# Minibinder interface with a Stella ribosomal-protein-alanine N-acetyltransferase

Target sequence: MTALPPGRIEAIGPGDGEWLALLHAACFPAEPWPADAWDGLLAQPGVVGAALVAGDRPIGLALWRSVVDEAEILTIGVDPAHRRRAAGRMLLDHLLAVLPDGVDRVHLEVAEDNAAAVALYAAAGFRQVGIRPGYYRRPRGPAVTALLFTRVRANGLVGIADSDYRPGYHGRATRKRV

Starting binder, 74 residues: MKKKREEEKEEFVKMMEEALDLVEKIPEDNPIARQMDRLARRLLRIYKKTGNEDDVRILQEEMMSMLEFIIKLM

In silico complex, binder last:
Amino acid sequence: MTALPPGRIEAIGPGDGEWLALLHAACFPAEPWPADAWDGLLAQPGVVGAALVAGDRPIGLALWRSVVDEAEILTIGVDPAHRRRAAGRMLLDHLLAVLPDGVDRVHLEVAEDNAAAVALYAAAGFRQVGIRPGYYRRPRGPAVTALLFTRVRANGLVGIADSDYRPGYHGRATRKRV
Amino acid sequence: MKKKREEEKEEFVKMMEEALDLVEKIPEDNPIARQMDRLARRLLRIYKKTGNEDDVRILQEEMMSMLEFIIKLM
Repeated sequence: MTALPPGRIEAIGPGDGEWLALLHAACFPAEPWPADAWDGLLAQPGVVGAALVAGDRPIGLALWRSVVDEAEILTIGVDPAHRRRAAGRMLLDHLLAVLPDGVDRVHLEVAEDNAAAVALYAAAGFRQVGIRPGYYRRPRGPAVTALLFTRVRANGLVGIADSDYRPGYHGRATRKRV
Repeated sequence: MKKKREEEKEEFVKMMEEALDLVEKIPEDNPIARQMDRLARRLLRIYKKTGNEDDVRILQEEMMSMLEFIIKLM
């Protein structure tokens, strides 16, 4: 058996906070997000989530937020007990495919020692645009640098954080807010 | 008209920066609060640069919701 059965992507919604907290803690045992914060996070404007589900078991999650012409990946992870490179990529490809048309760039921060995530993002066209030294605390050892990554939509090759290039933004970027 | 909107934006920016600075003085035992603080400051940068009136309003609402959420995590 060379791979788990194909999973499906399902939307995350209100009321999913308890199982999301458990799955996230399995993905990120060093810095799990508290269970009581998940419902509040999901209620924030522009926050959208998806789960990768195998059978009846959620095995991966992604959470992102878009605003105006930018989006940020808040978390993306796959349960280590079901670890596959394709699972993380499926979640990432899904979130990129469902971003509003006006979103020109996607940002994220990742620990520099998370080689699997760094490789995933690089393969998906993200480029490193900065660092935050000592951003992640560790129970043992020194704090870890966060790598700042950005992916820019075609025709937007200027994707450096804090760039002044914003033509789509001033053109109303097809946002549908009123 | 633009002067009045720029004054309102500047006042909002000062209020948000002061609020986030006060929150930062609390120990960072909650990783979600730390991440939300950084997201709020990024939104504030976008807010300072936007000239679109609809986007200004939406960003204000989102930043206020995020600040309230950060405070509740403490």

The target site combined a largely hydrophobic patch (Trp33, Ala37, Leu41), charged strands (Arg65, Glu70, Glu72, Glu109, Arg132) and a loop bearing Tyr135 and Arg137. The binder met it with helices 2 and 3. All structures and outcomes here were computed, so experiments might show different effects on binding.

## The rim and the strand face

Step 1 was p.Asn30Thr+p.Ser65Asp. Binder Asn30, in a loop, had no steady contact, while Ser65 on helix 3 hydrogen-bonded to target Gln44. The prediction was about level with the start. Asp65 formed a salt bridge with target Arg172, perhaps merely exchanging one polar contact for another.

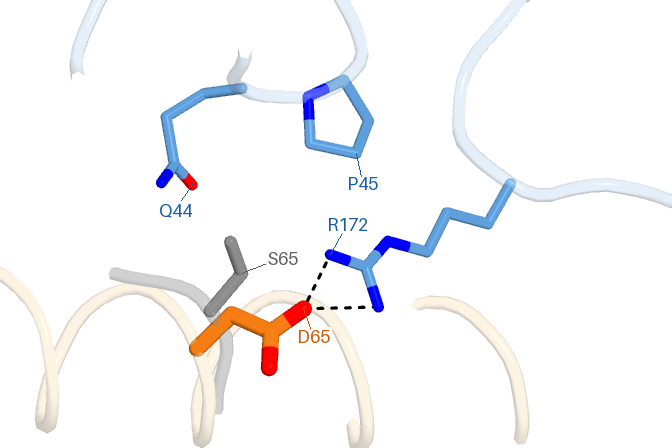
The p.Ser65Asp edit near target Gln44, Pro45 and Arg172, with the old side chain gray, the new one orange and target residues blue. In every panel, a dashed line is a polar contact in that particular model; the text counts only contacts that most of the models share.

In step 2, p.Leu39Gln+p.Ser65Thr replaced a helix 2 leucine lying against target Glu72 and Leu74, along with the serine bonded to target Gln44. The modelled interface deteriorated. No reliable placement emerged, so neither edit could be singled out.

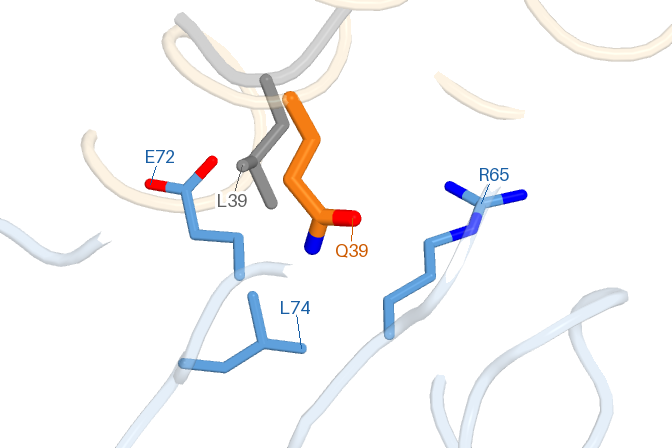
The p.Leu39Gln edit beside target Arg65, Glu72 and Leu74.

Step 3, p.Asn30Gln+p.Asp54Glu, lengthened two binder side chains that lacked lasting target contacts. It tied with the current lead, still the starting design. Neither replacement engaged the target, which probably explained the indifference.

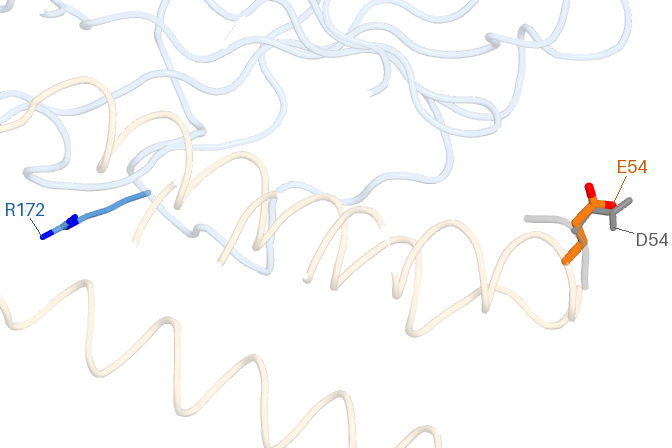
The p.Asp54Glu edit near target Arg172.

Step 4 introduced p.Arg42Tyr+p.Arg45Lys on helix 2. Arg42 had formed a salt bridge with target Glu72 and rested on His107, whereas Arg45 had no consistent partner. The variant came out far behind in the prediction and could not be positioned with confidence. Losing Arg42's charge beside the acidic strands was the likelier cause, though it was not tested alone.

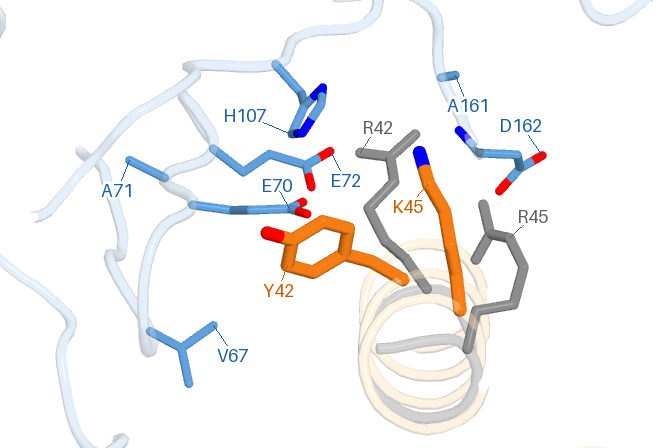
The p.Arg42Tyr+p.Arg45Lys variant laid onto the earlier pose, near target Glu70, Glu72 and His107.

Step 5 made p.Leu73Ile on helix 3, where the leucine only grazed target Ala37. The modelled interface was essentially unchanged. Ile73 found no regular contact, suggesting a peripheral position.

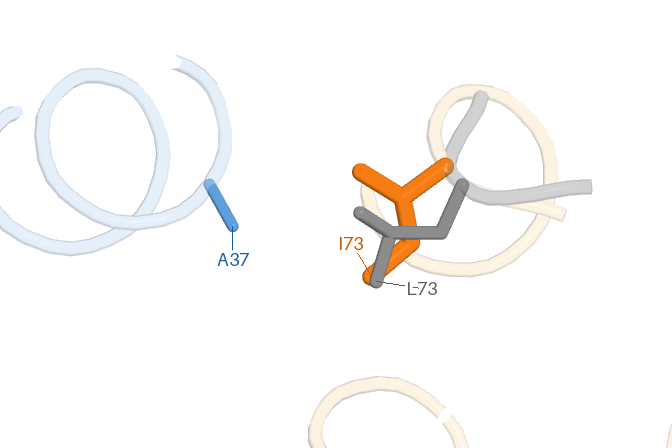
The p.Leu73Ile edit near target Ala37.

## The Arg132 region and the hydrophobic patch

Step 6 tested p.Arg38Trp on helix 2. The arginine had paired with target Glu109 and leaned on Tyr135, but also pressed against the like-charged Arg132. By the score, little changed. The pose shifted, with Trp38 lying on target Glu109, Arg132 and Leu148. Relief from repulsion may have been offset by the lost salt bridge.

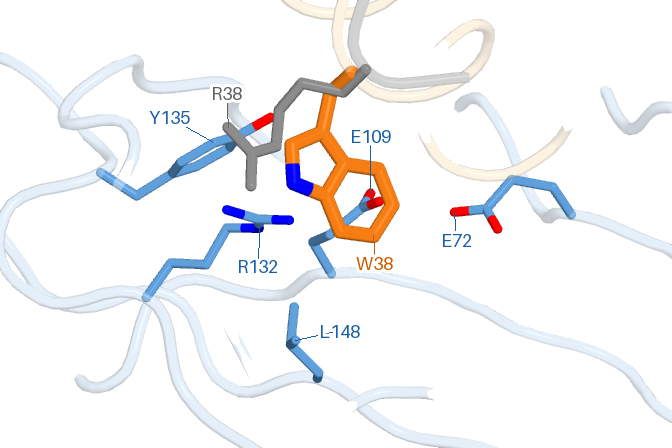
The p.Arg38Trp edit among target Glu109, Arg132, Tyr135 and Leu148.

Step 7 combined the same position with one on helix 3, in p.Arg38Gln+p.Glu62Asn. Glu62 had touched target Pro45 and formed a salt bridge with Arg65. The modelled interface improved greatly, and this became the current lead. Gln38 hydrogen-bonded to target Arg132 and kept its packing there and on Tyr135. Asn62 hydrogen-bonded to target Arg65 and met Val67. A neutral amide plausibly suited Arg132 because it could accept a hydrogen bond without repulsion, but the two edits shared the credit.

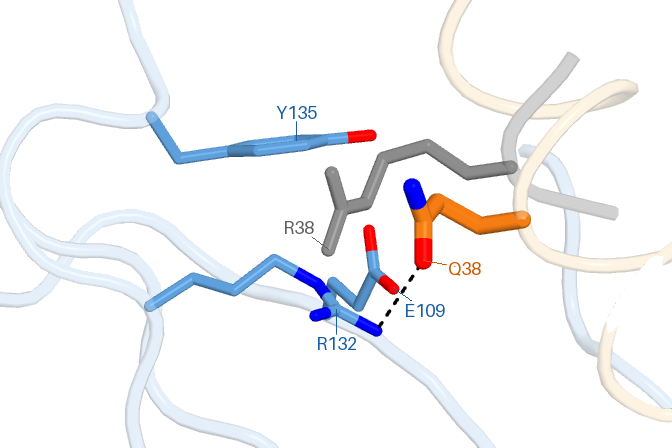
The p.Arg38Gln edit beside target Glu109, Arg132 and Tyr135.

Step 8 applied p.Ile32Phe+p.Leu39Ser to helix 2. In the current lead, Ile32 touched only target Trp33, and Leu39 sat against target Arg65 and Glu72. The pair came out ahead in the prediction and was carried forward. Phe32 spread across target Trp33, Pro34, Ala37 and Leu41, while Ser39 hydrogen-bonded to Arg65 and Glu72. Binder Arg42 also gained a salt bridge with target Glu109. The ring probably covered the nonpolar patch more fully and the small hydroxyl suited its charged neighbours, although their contributions were not separated.

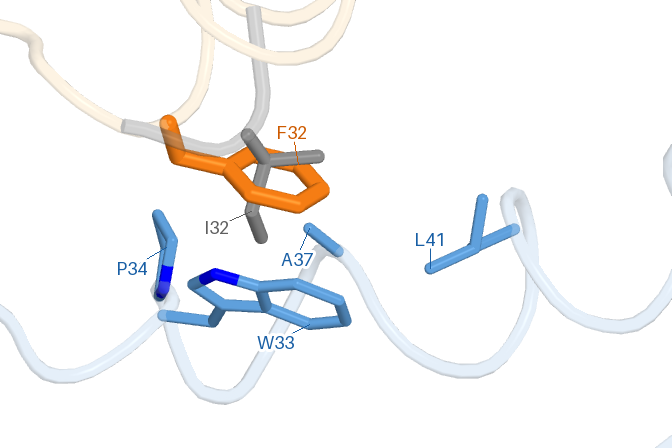
The p.Ile32Phe edit against target Trp33, Pro34, Ala37 and Leu41.

## The acidic strands and the helix 3 contact

In step 9, p.Arg34Lys+p.Arg42Leu changed two helix 2 arginines. Arg34 had hydrogen-bonded to the backbone of target Tyr135, and Arg42 had bridged target Glu72 and Glu109 while touching His107. The variant was far inferior by the score. In a shifted pose, Lys34 still bonded to Tyr135, but Leu42 merely rested on target Glu70 and Glu72. Putting hydrocarbon where two salt bridges had been seemed the main cost.

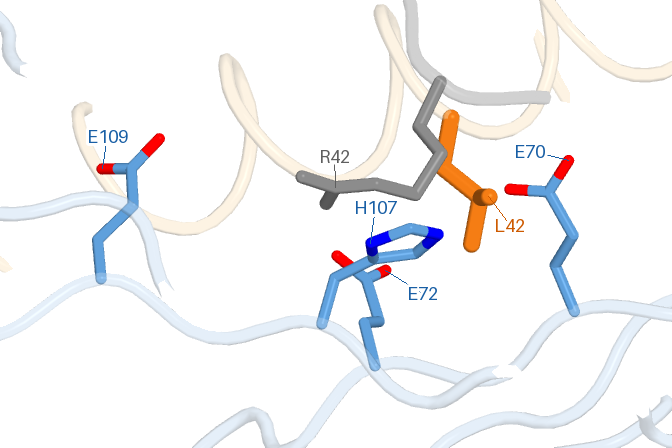
The p.Arg42Leu edit among target Glu70, Glu72, His107 and Glu109.

Step 10, p.Ser39Ala+p.Arg42Leu, removed the serine hydroxyl serving target Arg65 and Glu72, together with the arginine paired with Glu72 and Glu109. The modelled interface deteriorated, and the pose moved. Ala39 scarcely reached target Arg65, while Leu42 lay against Arg65, Val67, Glu70 and Glu72. Nonpolar packing apparently could not replace polar bonds on this charged surface.

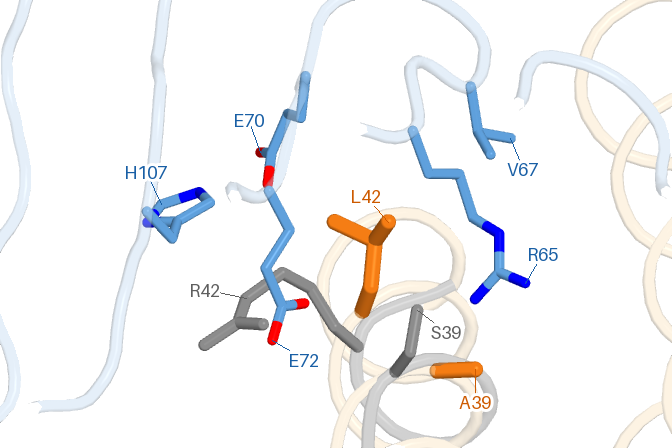
The p.Ser39Ala+p.Arg42Leu edits near target Arg65, Glu70 and Glu72, with the old binder laid onto the new pose.

Step 11 was p.Lys49Phe+p.Phe69Tyr. Lys49 on helix 2 had brushed target Glu70, and Phe69 on helix 3 had nestled against target Gly40, Leu41 and Gln44. This design fell far behind in the prediction. Phe49 held no contact. Tyr69 bonded to the backbone of target Asp36 and lay on Ala37 and Gly40, leaving Leu41 and Gln44. Binder residues 62, 65 and 66 also lost contacts with target Gln44 or Pro45. The hydroxyl may have drawn the ring out of place, though losing the lysine could also have mattered.

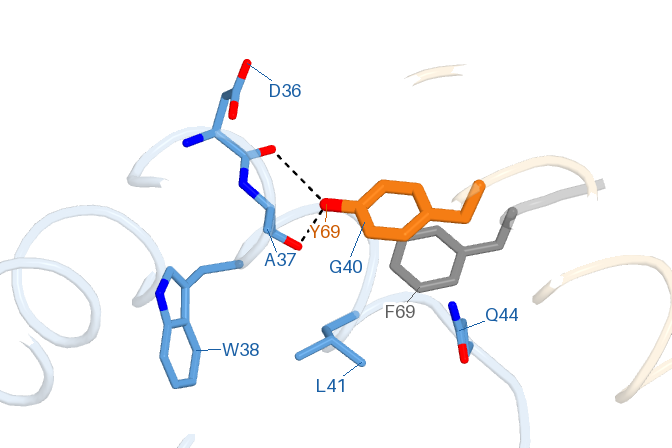
The p.Phe69Tyr edit near target Asp36, Ala37, Gly40, Leu41 and Gln44.

## Around the Tyr135 loop

Step 12 made p.Pro27Thr on helix 1, at a residue with no sustained target contact. The variant was superior by the score and became the current lead. Thr27 did not engage the target either, so its contacts left the gain unexplained. An effect on the binder's own backbone was possible.

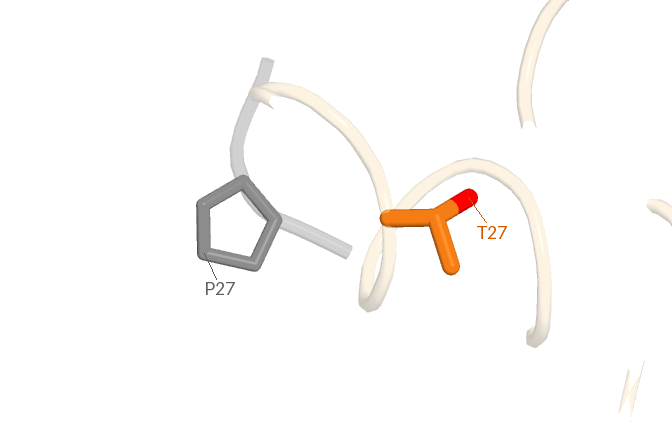
The p.Pro27Thr edit, with the old binder laid onto the new pose and no target residue close enough to draw.

Step 13 tried p.Arg34Lys alone. The arginine had packed and hydrogen-bonded with target Tyr135, close to the like-charged Arg137. The prediction hardly moved. Lys34 only skimmed Tyr135, suggesting that those contacts were dispensable and that Leu42 had been the greater problem in step 9.

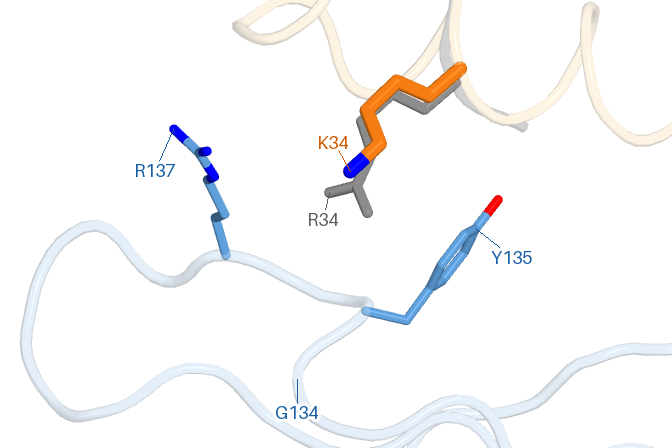
The p.Arg34Lys edit beside target Gly134, Tyr135 and Arg137.

Step 14 joined p.Pro31Asn+p.Met66Leu. Binder Pro31 on helix 2 had lightly touched target Glu31, and Met66 on helix 3 had met target Gln44 through packing and a backbone hydrogen bond. The result matched the current lead by the score. Asn31 bonded to target Glu31 and the Arg137 backbone and touched Tyr136. Leu66 kept the backbone bond but packed on target Arg65. The added hydrogen bonds may have done little more than replace bonds to water.

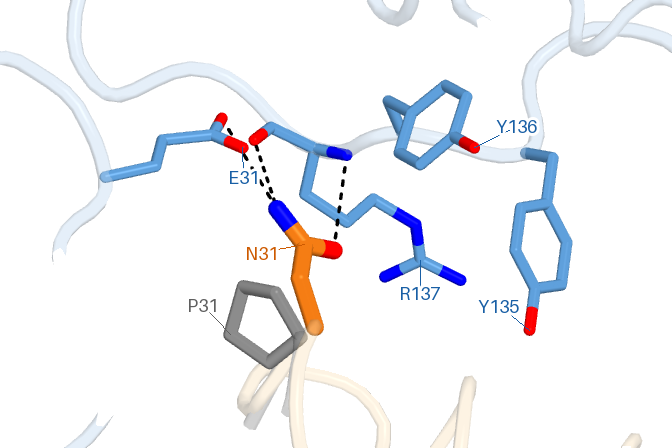
The p.Pro31Asn edit of the paired variant, near target Glu31, Tyr136 and Arg137.

Step 15 isolated p.Pro31Asn, again replacing the proline that grazed target Glu31. The modelled interface held steady. Asn31 still reached target Tyr136 and the Arg137 backbone, so Leu66 had probably not been masking a benefit.

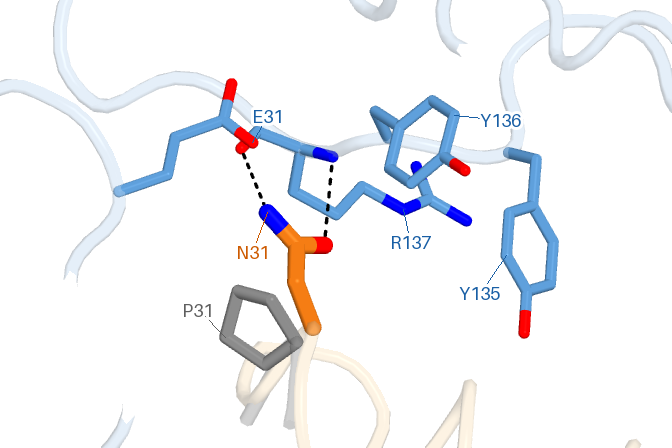
The p.Pro31Asn edit alone, near target Glu31, Tyr135, Tyr136 and Arg137.

## What the target favored

The best design was that of step 12, carrying p.Pro27Thr+p.Ile32Phe+p.Arg38Gln+p.Leu39Ser+p.Glu62Asn. It came out far ahead of the start in the prediction, with a confidently modelled interface.

Final sequence: MKKKREEEKEEFVKMMEEALDLVEKITEDNPFARQMDQSARRLLRIYKKTGNEDDVRILQENMMSMLEFIIKLM

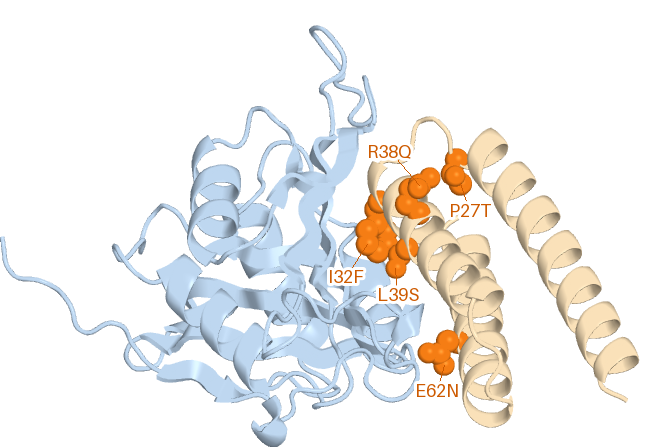
The final complex, with the target pale blue, the binder pale orange and side chains differing from the start as orange spheres.

The predictions favored phenylalanines at binder positions 32 and 69, covering the target surface from Trp33 to Gln44, and arginine at 42, bridging target Glu72 and Glu109. They also favored neutral polar residues facing the target's arginines: Gln38 at Arg132, Ser39 at Arg65 and Glu72, and Asn62 near Arg65 and Pro45. These preferences all came from paired edits. Thr27 helped on its own, for reasons that remained unclear.

The changes to avoid were uncharged residues at binder position 42, which accompanied a predicted loss every time, and the combination of Phe49 with Tyr69. The substitutions tried at binder positions 30, 31, 54 and 73 brought no predicted gain, even when they added contacts.